# Shaping a minibinder against a fungal PRELI/MSF1 domain

A tryptophan stands in a loop just ahead of a long helix in the target, a PRELI/MSF1 domain-containing protein from Ophiocordycipitaceae. The binder is a mostly helical miniprotein of 64 residues. All structures here are computed, and every verdict on binding is a prediction from a modeled interface, not a measurement.

Target sequence: MKVFSNSVTFDYSWDEVSTANWRKYGPWNNKSEHVVAVDTLSRAVDPATGILRTERLITCKQSAPEWLKTIMGNSRDVSHVYEASYVDPASKTVTMVSQNLTWSNLVNVQEEVVYKPFGDGQTQFIQSARVTALCGGWQRIKNSIEDTIVTRFKENALTGREGFERVLEMSRKVFAEEKARQRAQVL

Starting binder: MDVKELVELIKRKGIDISPRDFEIAVELLEENPGIDEDEALIILAAFGFYYYMYYDENGRYIFR

The starting design cannot be placed reliably on the target. Each round makes replacements in the best design so far and is judged against it.

## The binder's helices and C-terminal tail

Round 1 tries Gly48Trp + Arg64Trp, and the pair is predicted to be neutral. Trp48, in the binder's third helix, lies against target Pro65 and Leu68. The terminal Trp64 settles among target Phe10, Phe125, Phe164 and their neighbors, and hydrogen-bonds to the backbone of Ala157. Such greasy surroundings suit an indole ring, yet these contacts bring no clear advantage, and the starting design stays.

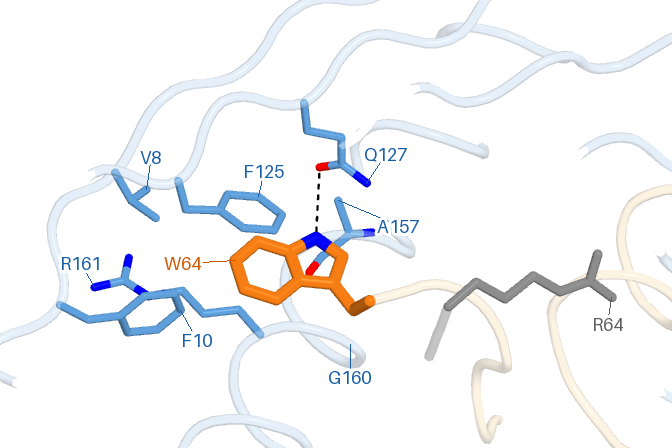
Arg64Trp near target Phe10, Phe125 and Ala157, with the old side chain gray, the new one orange and target residues blue. These views use one predicted model apiece and draw its polar contacts as dashes; the text follows the consensus of the predictions, so the two can differ.

In round 2, Leu28Ile + Tyr50Phe leaves computed binding about level. One replacement moves a branch point in the second helix, and the other removes a hydroxyl in the third. Neither design has a dependable placement, so this says little about either position, and the pair is set aside.

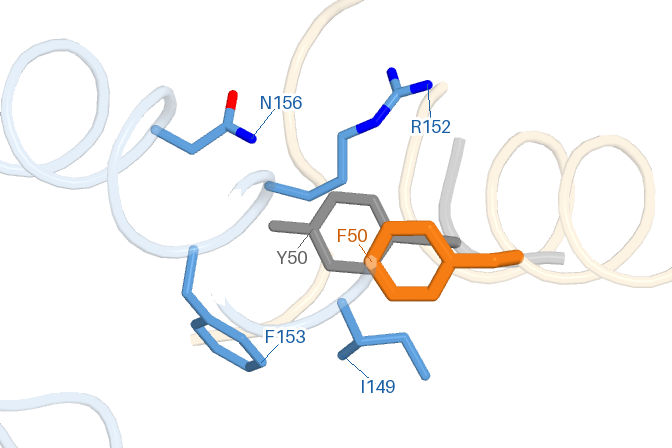
Tyr50Phe with target Ile149, Arg152, Phe153 and Asn156.

Phe47Tyr + Arg64Lys, in round 3, is inferior by the score. It adds a hydroxyl to a third-helix ring and keeps the terminal positive charge on a different side chain. The placement remains uncertain, so no contact explains the drop.

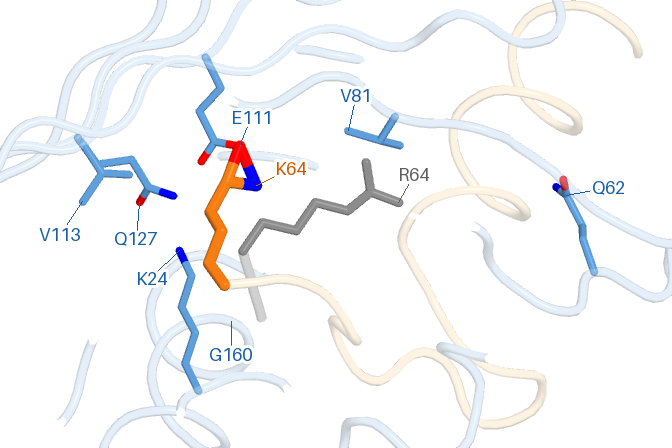
Arg64Lys with target Lys24, Val81 and Glu111.

## The binder's second helix and connecting loops

Round 4 brings Arg20Thr + Asn32Glu, a predicted loss. Removing a positive charge from the second helix and adding a negative one to the following loop makes the binder more acidic. Without a trustworthy model of the complex, the cause stays open.

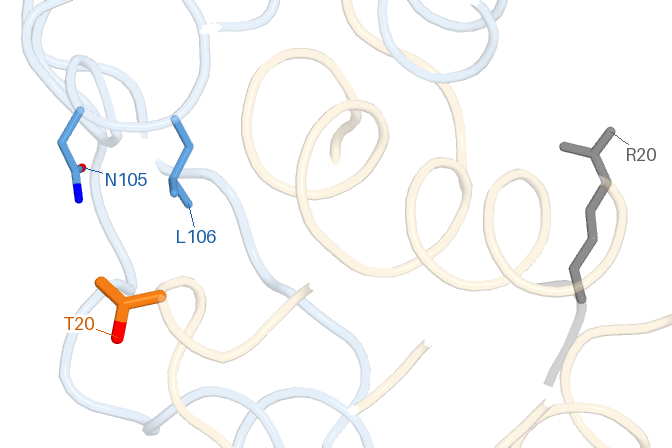
Arg20Thr near target Asn105 and Leu106, with the old binder superimposed on the new pose.

With Ile15Ser + Asn58Ser in round 5, computed binding goes down. Both loop positions receive a small polar side chain, which at position 15 means giving up hydrophobic surface. Again there are no reliable contacts to interpret, and the starting design is retained.

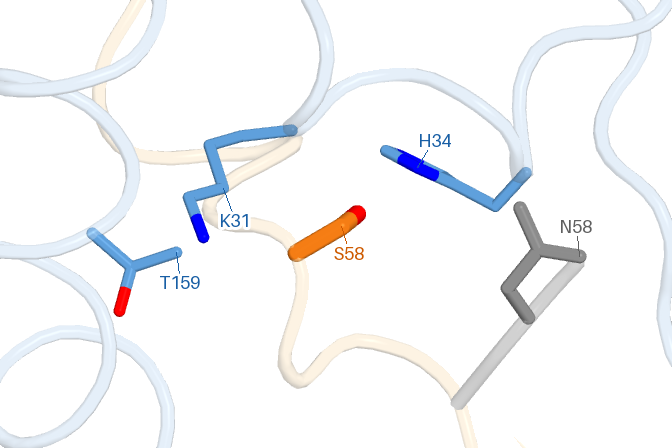
Asn58Ser near target Lys31, His34 and Thr159, with the old binder superimposed on the new pose.

Round 6 tests Asp16Thr + Asn32Leu, which is predicted to be beneficial. The binder now takes a definite position. Its Leu32 rests against target Trp138, Arg140 and Ile141, while its Thr16 grazes target Pro65 and Trp67. Both loops become less polar beside largely hydrophobic patches, which plausibly helps, though the two effects cannot be separated. Both replacements are carried forward.

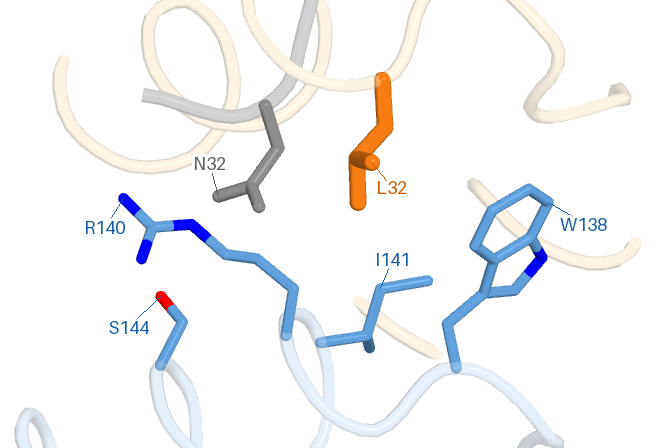
Asn32Leu with target Trp138, Arg140, Ile141 and Ser144.

Leu28Tyr + Arg64Glu gives a large predicted loss in round 7. Binder Leu28 had lain against target Arg140, Ile141 and Ser144, and binder Arg64 had lightly touched target Lys24, Val81 and Glu111. The variant no longer docks convincingly. A bulky ring may fit poorly against the target helix, or the new carboxylate may be repelled by Glu111.

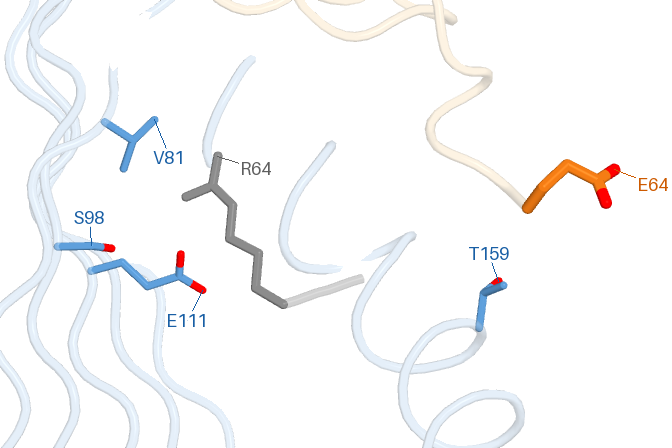
Arg64Glu near target Val81 and Glu111, with the variant superimposed on the earlier design's pose.

## The middle of the interface

In round 8, Ile24Glu + Phe49Met is predicted to be strongly deleterious. Beforehand, binder Ile24 skims target Ser144 and Thr148, and binder Phe49 sits against target Asn100, Trp103, Val107 and Val109. Afterward the placement is uncertain. One replacement brings charge to a nonpolar contact and the other trades a ring for a flexible chain; this round alone cannot tell which matters.

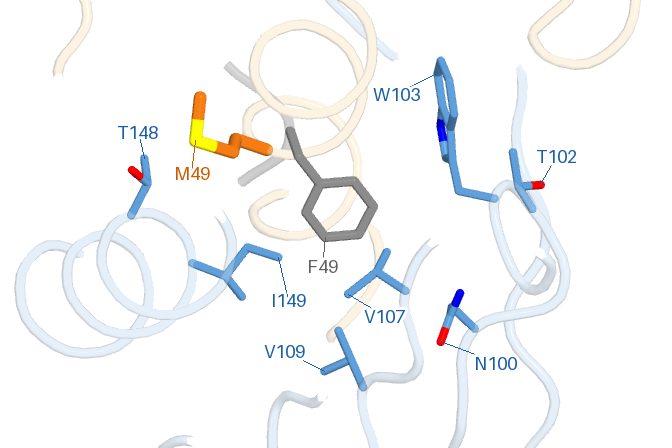
Phe49Met with target Asn100, Trp103, Val107 and Val109.

Round 9 combines Phe49Met + Phe63Gly, and computed binding rises sharply. Met49 keeps target Trp103 and Val107 from the ring's former partners, while Gly63 gives up the contact that Phe63 made with target Phe164. Elsewhere, binder Arg20 reaches target Arg152, binder Ile24 closes on target Thr148, and the backbone of binder Pro33 hydrogen-bonds to target Arg140. That arginine lets go of binder Leu28 and Glu31, and Leu28 also leaves target Ile141.

Since both replaced positions lose contacts, the gain may come from a reseating of the whole binder, perhaps eased by a more flexible tail. Methionine is evidently acceptable at 49, which casts suspicion on Glu24 in round 8. This becomes the best design so far.

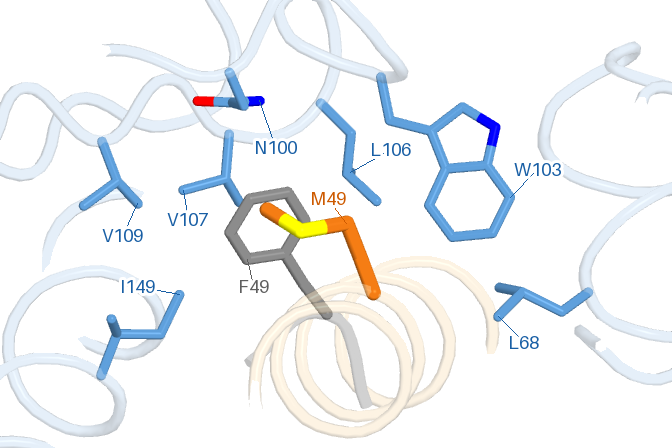
Phe49Met with target Trp103, Leu106, Val107 and Val109.

Gly48Ala + Tyr50Phe, in round 10, is far inferior by the score. Binder Gly48 had been just within reach of target Trp67 and Leu68, and binder Tyr50 had pressed against target Ile149, Arg152 and Phe153. The variant has no dependable placement. Simple crowding at 48 is a doubtful explanation, since tryptophan was tolerated there in round 1, albeit in a different background.

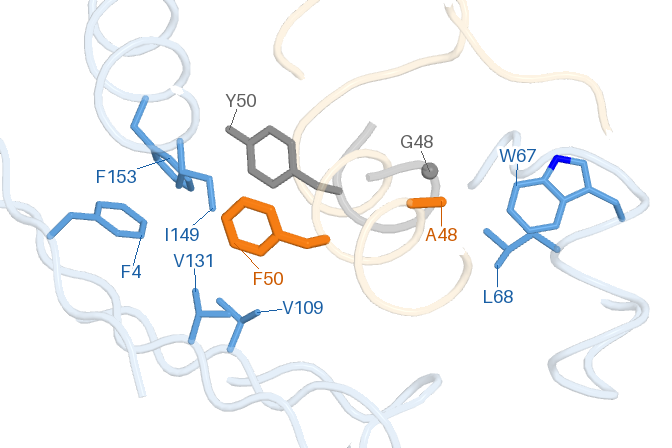
Gly48Ala + Tyr50Phe with target Trp67, Leu68, Ile149 and Phe153.

## The third helix and the target's Trp138 loop

Round 11 tries Glu39Gln + Tyr50Phe, and computed binding falls steeply. Binder Glu39 had lain against target Trp138 and Ile141 and formed a salt bridge with Arg140. Uncharged Gln39 loses the bridge and only brushes that patch, while Phe50 retains just target Ile149. The backbone hydrogen bonds from binder Pro33 and Gly34 to target Arg140 also disappear. Binder Glu31 picks up a salt bridge to that arginine, apparently without making up the difference.

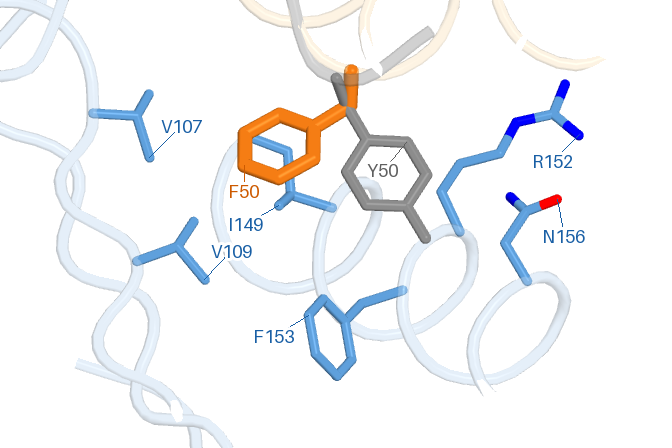
Tyr50Phe with target Val107, Ile149, Arg152 and Phe153.

For round 12 the replacements are Ile42Val + Tyr50Phe, a large predicted loss. Binder Val42 still meets target Trp138 and Ile141, but Phe50 loses target Phe153. Binder Tyr55 also loses its hydrogen bond to target Arg152, and binder Ala46 and Tyr54 slip off target Leu106 and Glu111. The Tyr50 hydroxyl may help position this stretch once the binder is docked, although no hydrogen bond from it is evident.

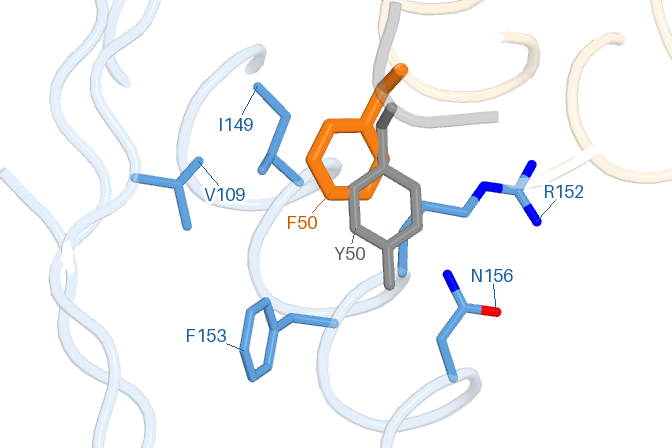
Tyr50Phe with target Val109, Ile149, Arg152 and Phe153.

Round 13 joins Glu39Gln + Ile42Val, which is predicted to be deleterious. Gln39 stays against target Trp138 and Ile141 without the salt bridge, and the shorter Val42 no longer reaches Ile141. Target Arg140 again loses its hydrogen bonds to the binder's backbone. The drop is milder than when either replacement accompanies Tyr50Phe, which suggests that Tyr50 matters in this pose, though it is never changed alone.

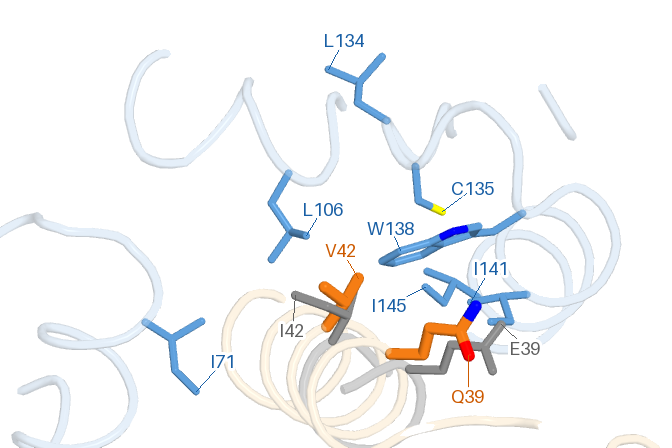
Glu39Gln + Ile42Val with target Leu106, Trp138, Ile141 and Ile145.

Leu32Ala + Ile42Leu sends computed binding far down in round 14. Binder Leu32 had only light contact with target Arg140, Ile141 and Ser144, and alanine keeps no lasting contact. Leu42 meets target Cys135 instead of Trp138 and Ile141. Binder Asp38 leaves Trp138 too, and the backbone bonds to Arg140 go. Leucine and isoleucine are the same size, so shape may count at 42, but the trimmed loop could also be responsible.

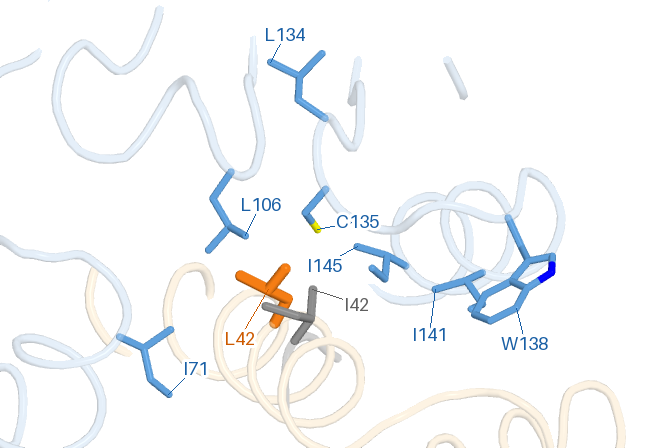
Ile42Leu with target Cys135, Trp138 and Ile141.

## The rim of the interface

Round 15 introduces Arg20Glu + Arg64Ile, and the variant is much inferior by the score. Binder Arg20 had lain against target Arg152, despite their like charges, and formed a salt bridge with target Glu155. Glutamate might seem a better partner for Arg152, but it makes no lasting contact. Ile64 only grazes target Val81 and Glu111, where Arg64 had sat snugly. The distant backbone bonds to target Arg140 vanish as well, suggesting that the binder shifts as a whole.

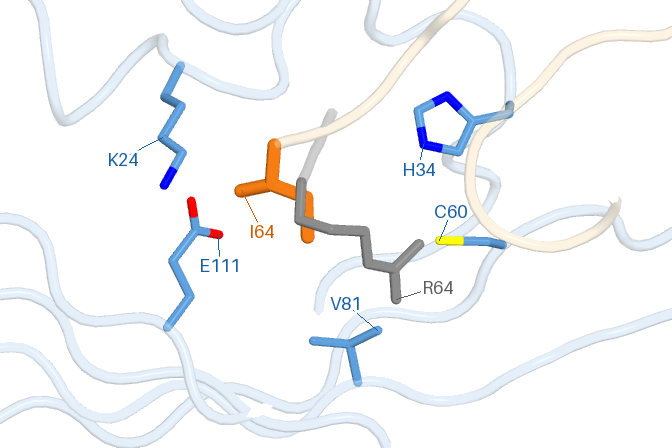
Arg64Ile with target Lys24, Val81 and Glu111.

In round 16, Thr16Leu + Tyr61Phe is a large predicted loss. Binder Thr16 had hydrogen-bonded to target Trp67, which a leucine side chain cannot do. Binder Tyr61 had rested against target Asn156 and Gly160, with a backbone hydrogen bond to target Lys31 that phenylalanine could in principle keep. Both replacements remove a hydroxyl, and the placement becomes uncertain, so either may be at fault.

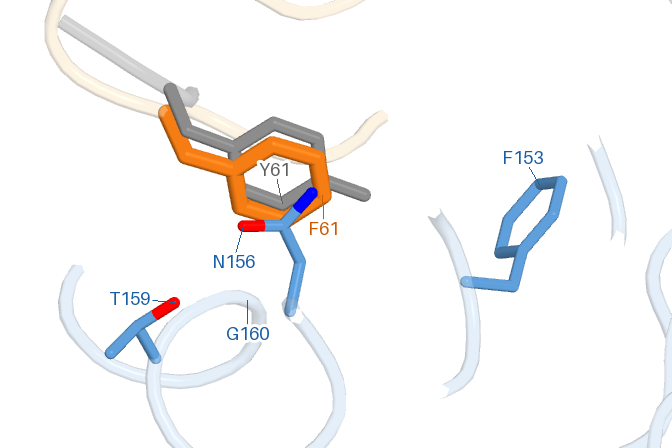
Tyr61Phe with target Phe153, Asn156, Thr159 and Gly160.

## What the target asks of a binder

The best design overall is that of round 9, carrying Asp16Thr + Asn32Leu + Phe49Met + Phe63Gly. Its interface is modeled with confidence, and its computed binding is far above that of the start.

Final binder: MDVKELVELIKRKGITISPRDFEIAVELLEELPGIDEDEALIILAAFGMYYYMYYDENGRYIGR

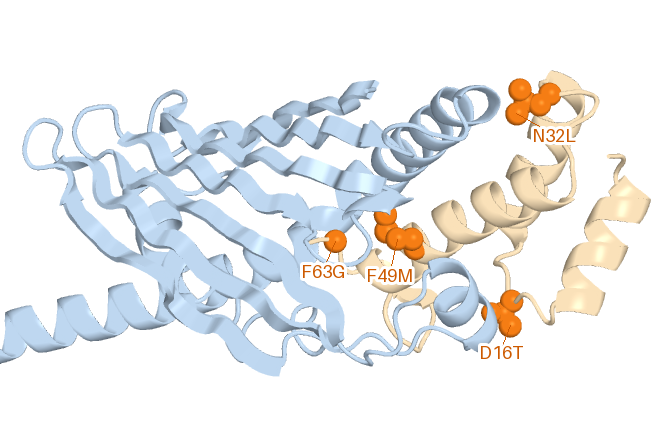
The whole final complex, with the target pale blue, the binder pale orange and side chains that differ from the start as orange spheres.

The predictions favor a hydrophobic third helix at the center. Binder Ile42, Ile43 and Ala46 cover the patch formed by target Trp138, Ile141, Ile145 and Leu106. Binder Met49 meets target Trp103 and Val107, and binder Tyr50 lies against target Ile149, Arg152 and Phe153.

Around that core, they favor matched polar groups. Target Arg140 takes an acid at binder position 39 and backbone hydrogen bonds from positions 33 and 34. Target Arg152 pairs with binder Asp21 and Tyr55, target Glu155 with binder Arg20, target Glu111 with binder Tyr54, and target Trp67 with binder Thr16. The favored design also has aliphatic side chains at 24, 28 and 32, glycine at 63 and arginine at 64.

The predictions disfavor removing hydroxyls at binder positions 16, 50 and 61, neutralizing Glu39, reshaping Ile42, and placing acids at 20, 24 or 64. Every replacement was tested with a partner, so these cautions apply most firmly to the combinations tried.